Side-chain substitutions in a nanobody against a ParB N-terminal domain protein

Our starting design is a nanobody, modelled as sitting on a surface made mostly of loops. Its target is a ParB N-terminal domain-containing protein from the Terrabacteria group, possibly just one domain of it. Every structure and binding effect here is computed, not measured.

Target: MATYYDIKCLPLVNNVDKEKVEEIKNSILTNGWKGCPILYTDLGLVTGSHRLAALQSIEETEDYNDVLDENIAEDVSDIINDYCEKNDTYWDEIDFSYLRDIFAGTWVEEYKDEIEEW

Starting binder: EVQLVESGGGLVQPGGSLRLSCAASGFMFSSHIMSWVRQAPGKGLEWIGRIFIFGAIYYNPSLESLVTISRDNSKNTLYLQMNSLRAEDTATYYCARDRSQSLYPSIDDLDYWGQGTTVTVSS

Numbering runs sequentially along each chain, without an antibody scheme. In the binder's CDR2, F52, I53 and F54 cover a hydrophobic patch formed by target P11, L43, L45, V46, F96 and L99, while residues 56 to 59 follow the target's P11 to N14 loop. CDR1 meets target D92 to F96, and CDR3 contributes L103.

1. In terms of binding the target, L103→K presumably makes the binder inferior to the running best, for now the starting design. This CDR3 leucine rests against target C9 and P11, a nonpolar spot that probably suits a charged lysine poorly. The mutant cannot be placed reliably, so its contacts are unknown.

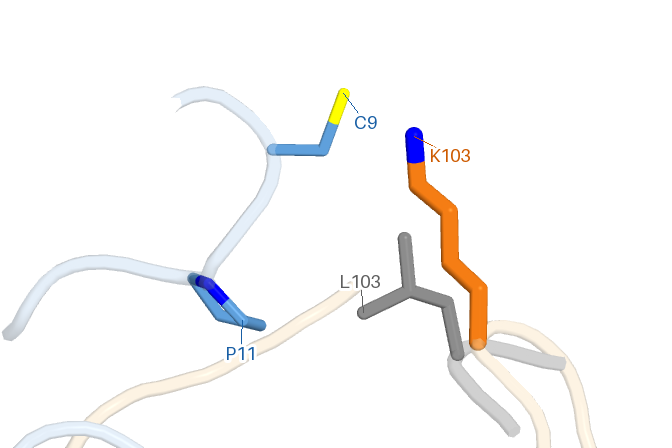
L103→K laid onto the earlier pose near target C9 and P11, with the old side chain gray, the new one orange and target residues blue. Throughout, dashed lines are the polar contacts of just the one model drawn; the text goes by what most predictions agree on, which may be fewer bonds.

2. For Y58→D in CDR2, predicted affinity is improved. Both side chains touch target P11, and binder L103 loses its contact with that proline, so the contacts do not explain the gain. A smaller residue may simply fit more easily. We carry D58 forward.

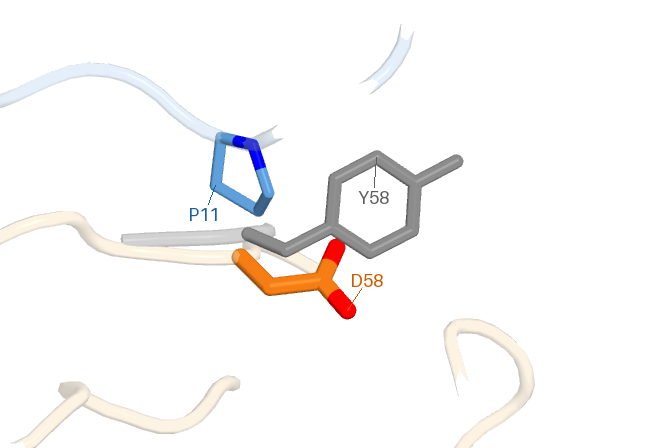
Y58→D beside target P11.

3. With F52→N in CDR2, the binder is predicted to grip the target far worse. The phenylalanine lies against target P11 and L43, whereas the mutant has no dependable placement. A small polar amide probably cannot replace that broad hydrophobic face.

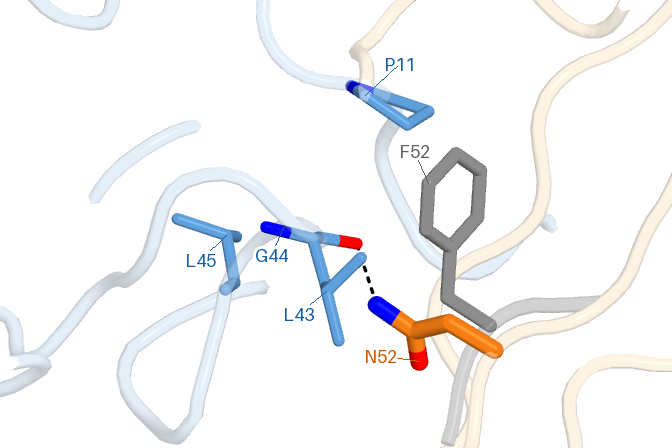
F52→N with target P11, L43, G44 and L45.

4. The modelled interaction of the A56→S mutant gains strength over the running best. Like alanine, serine at this CDR2 position nestles against target P11 and L12. It adds a hydroxyl with little bulk, which may suit the nearby backbone, although no new contact appears in this comparison. We keep S56.

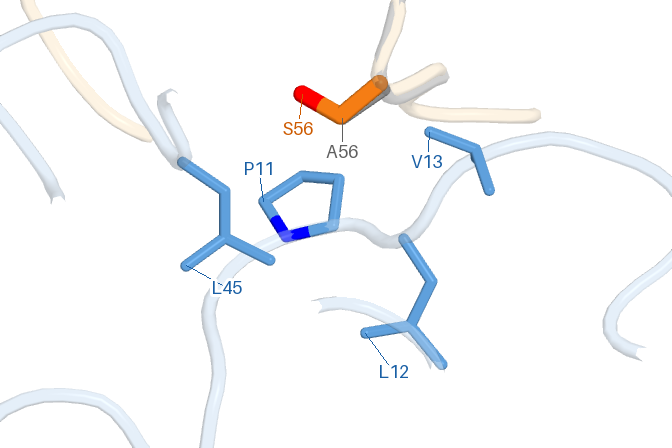
A56→S with target P11, L12, V13 and L45.

5. S30→R in CDR1 is expected to make binding far inferior to the running best. Serine hydrogen-bonds to target D95 and the backbone of F96; arginine trades these for packing and a salt bridge with D95. Next door, binder S31 shifts its hydrogen bond from the backbone of target D92 to that of I94 and leaves F96. The charge pair apparently cannot repay that disruption.

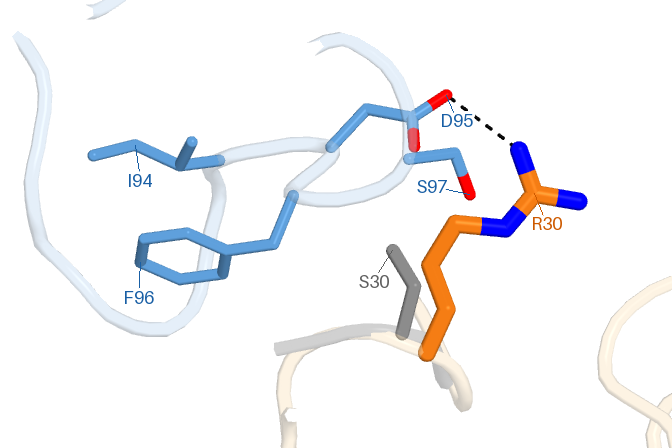
S30→R with target I94, D95, F96 and S97.

6. For G55→M and I57→T together in CDR2, computed affinity is improved. Glycine only grazes target V13, and methionine only grazes V13 and N14. Threonine keeps the main-chain hydrogen bond with target L12 and the packing against N14, gives up V13, and adds a hydrogen bond to N14. Binder L103 also reaches target L10. The new polar contact may help, but neither substitution is tested alone. Both go forward.

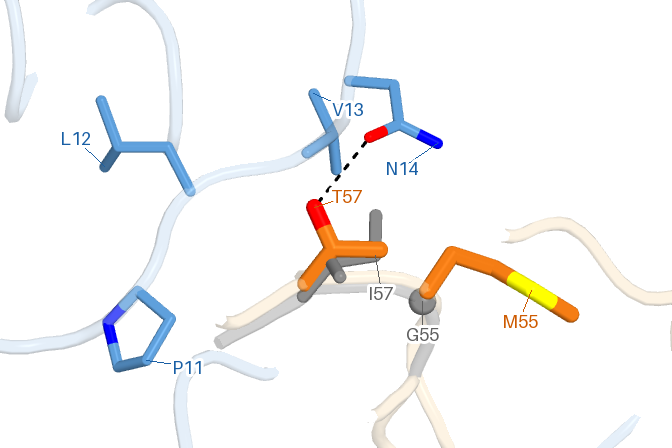
G55→M and I57→T along target P11, L12, V13 and N14.

7. With F52→S and Y59→T, both in CDR2, the predicted grip is far worse. In the running best, F52 covers target P11 and L43, and Y59 hydrogen-bonds to target N14. The mutant yields no trustworthy arrangement. Both shorter side chains may fall short of their partners, and we cannot divide the blame.

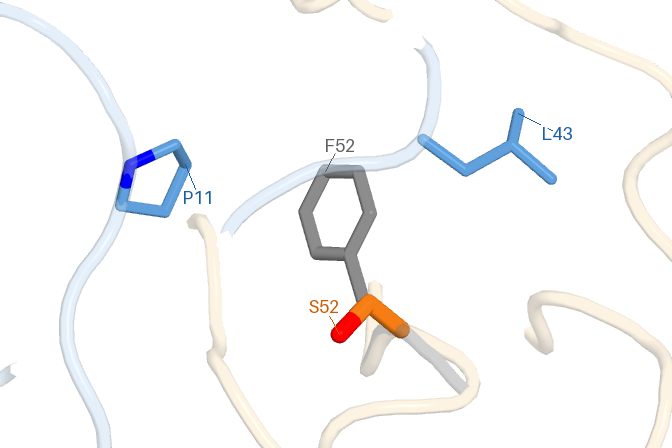
F52→S laid onto the earlier pose, with target P11 and L43.

8. The I53→V mutant makes a stronger computed interaction than the running best. In that design, the CDR2 isoleucine touches only target F96; valine touches both L43 and F96, while binder L103 lets go of target L10. Being one carbon smaller perhaps lets it settle more snugly into the patch. V53 stays.

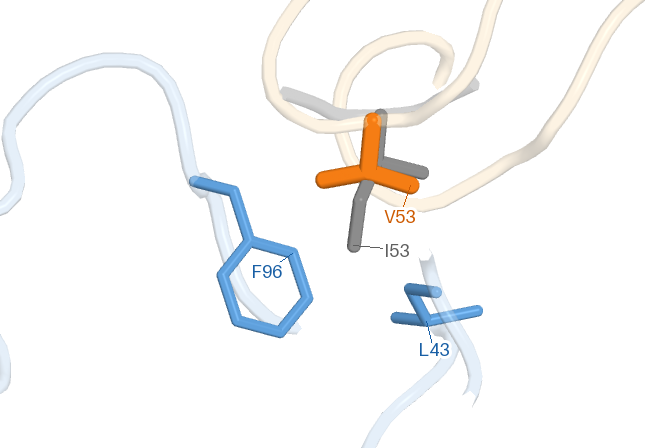
I53→V with target L43 and F96.

9. F54→H is predicted to leave the binder far inferior to the running best. This CDR2 phenylalanine sits among target L45, V46, F96 and the helix residue L99. We have no reliable picture of the mutant complex, but histidine's smaller, polar ring is probably a poor match for such oily surroundings.

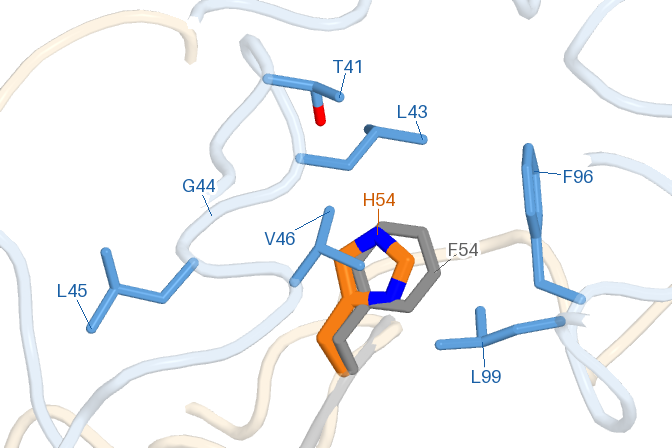
F54→H laid onto the earlier pose, with target residues including L45, V46, F96 and L99.

10. For F52→N, now made on the current running best, predicted affinity is severely compromised. This time we can inspect the contacts: asparagine hydrogen-bonds to the backbone of target L43, but the ring's packing against P11 and L43 is gone. Binder Q101 and L103 pick up target L43 and L10, respectively. In CDR1, M28 leaves target I94 and D95, and S30 loses its bond to the F96 backbone. A hydrogen bond seems a poor exchange for hydrophobic cover here.

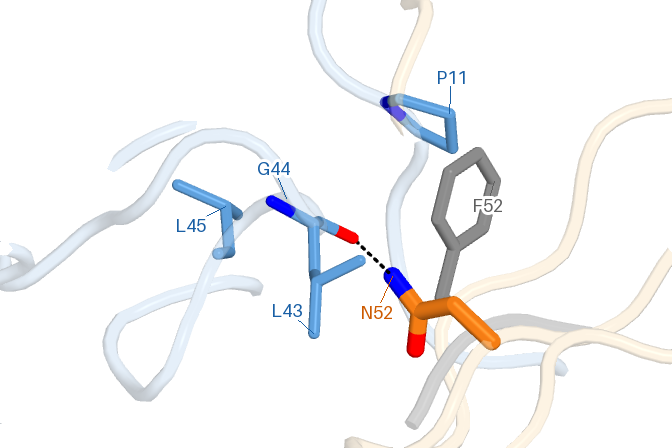
F52→N with target P11, L43, G44 and L45.

11. With F54→Y, the binder is expected to grip the target far worse. The substitution adds just a hydroxyl to the ring lodged among target L45, V46, F96 and L99, yet the mutant's position becomes uncertain. The site plausibly offers that hydroxyl neither room nor a partner, consistent with the histidine result.

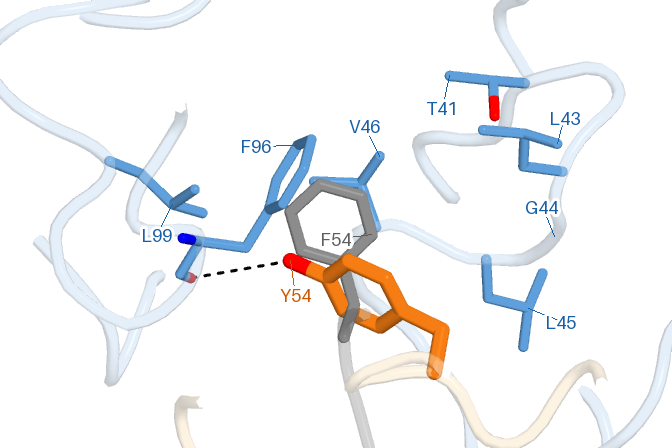
F54→Y with target residues including L45, V46, F96 and L99.

12. The mutant combining S30→G in CDR1 and S56→D in CDR2 loses much of its predicted strength against the running best. In that design, S30 hydrogen-bonds to target D95 and the F96 backbone, while S56 touches target P11 and L12 and now shows a hydrogen bond to the P11 backbone. No convincing mutant complex emerges. Glycine removes a hydroxyl, and aspartate brings charge near the target's backbone; either or both could be responsible.

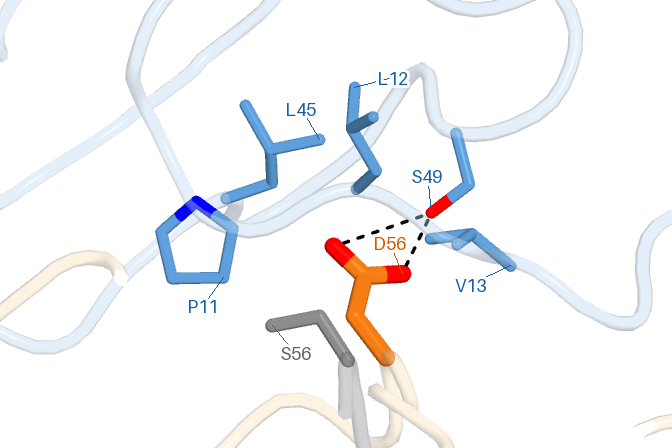
S56→D with target P11, L12, V13, L45 and S49.

13. V53→F makes modelled binding far inferior to the running best. Phenylalanine keeps valine's contacts with target L43 and F96 and adds W91. Elsewhere, though, binder M28 loses target I94, S30 loses its bond to the target's F96 backbone, and L103 loses target C9. The large ring may wedge the surfaces apart, so an extra local contact need not mean a better interface.

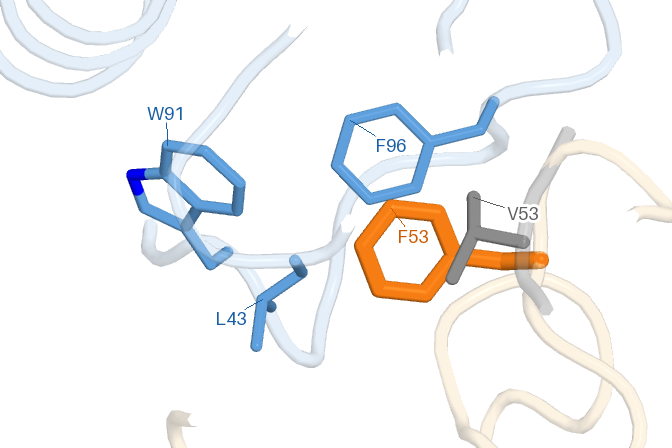
V53→F with target L43, W91 and F96.

14. For S56→I, computed affinity is severely compromised. Serine fits against target P11 and L12 and hydrogen-bonds to the P11 backbone, while the mutant cannot be positioned with any certainty. Alanine also lacks a hydroxyl and was accommodated earlier, so isoleucine's branched bulk is the likelier problem.

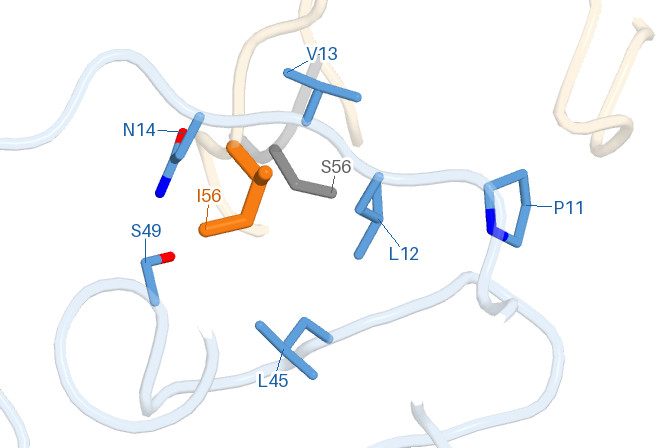
S56→I with target residues including P11, L12, V13 and L45.

15. With S30→F, the modelled grip on the target is far worse. The ring leans on target I94 and D95 but cannot make serine's hydrogen bonds to D95 and the F96 backbone. Binder M28 loses its hold on I94 and D95, and framework residue N73 loses a hydrogen bond to target S97. As with arginine, a large side chain here seems to unsettle its neighbors.

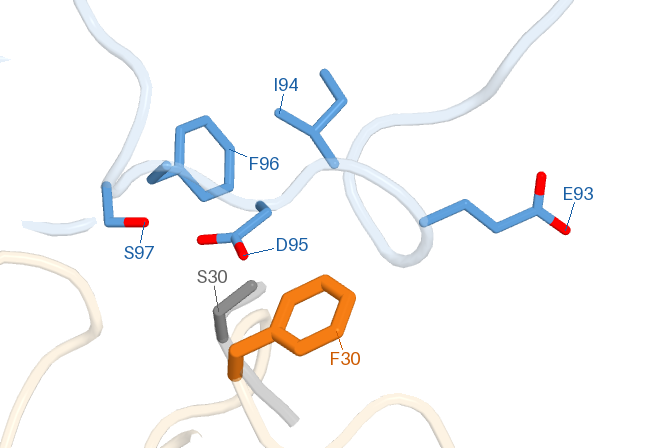
S30→F with target E93, I94, D95, F96 and S97.

16. The D58→A mutant is predicted to keep about the strength of the running best. Alanine touches target P11, as aspartate does. Binder L103 moves from target C9 to P11, and binder T57 loses its side-chain hydrogen bond to the target's L12 backbone. This suggests that the earlier gain at position 58 came from removing tyrosine more than from adding charge. We retain D58.

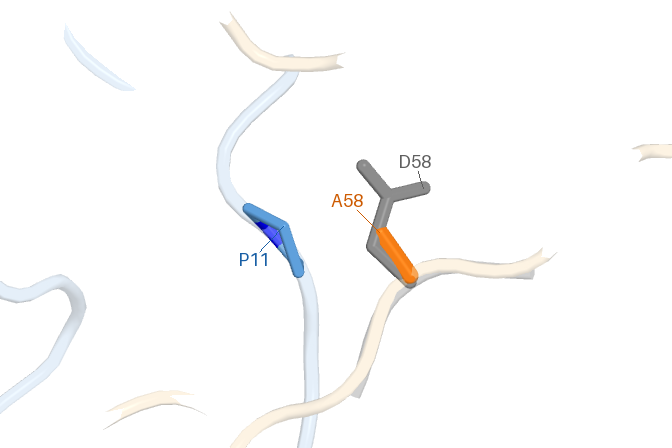
D58→A beside target P11.

The best design overall is the eighth mutant, which carries I53→V, G55→M, A56→S, I57→T and Y58→D. Its predicted binding is far better than that of the start, and its interface is modelled with confidence.

Final binder: EVQLVESGGGLVQPGGSLRLSCAASGFMFSSHIMSWVRQAPGKGLEWIGRIFVFMSTDYNPSLESLVTISRDNSKNTLYLQMNSLRAEDTATYYCARDRSQSLYPSIDDLDYWGQGTTVTVSS

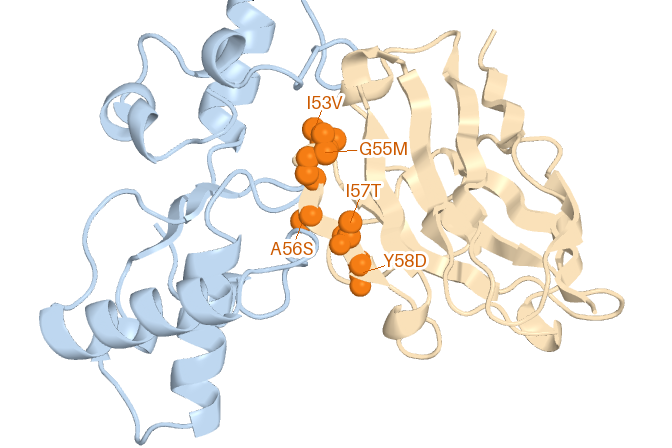
The whole final complex, with the target pale blue, the binder pale orange and side chains that differ from the start as orange spheres.

So what does this target want? The predictions favor a hydrophobic center in CDR2: F52 over target P11 and L43, a compact V53 against L43 and F96, and F54 among L45, V46, F96 and L99. In CDR3, they prefer leucine to lysine at 103, beside target C9.

Around that center, they favor small hydrogen-bonding side chains: binder S30 for target D95 and the F96 backbone, and binder S56 for the target's P11 backbone. Binder T57 bonds to target L12 and N14, though its benefit is seen only together with M55. At binder position 58, aspartate and alanine serve about equally.

The predictions argue against polar replacements for binder F52 or F54, even tyrosine at 54, and against bulk at 30, 53 or 56. On this surface, a new salt bridge or aromatic contact appears to be a poor bargain when it displaces the contacts around it.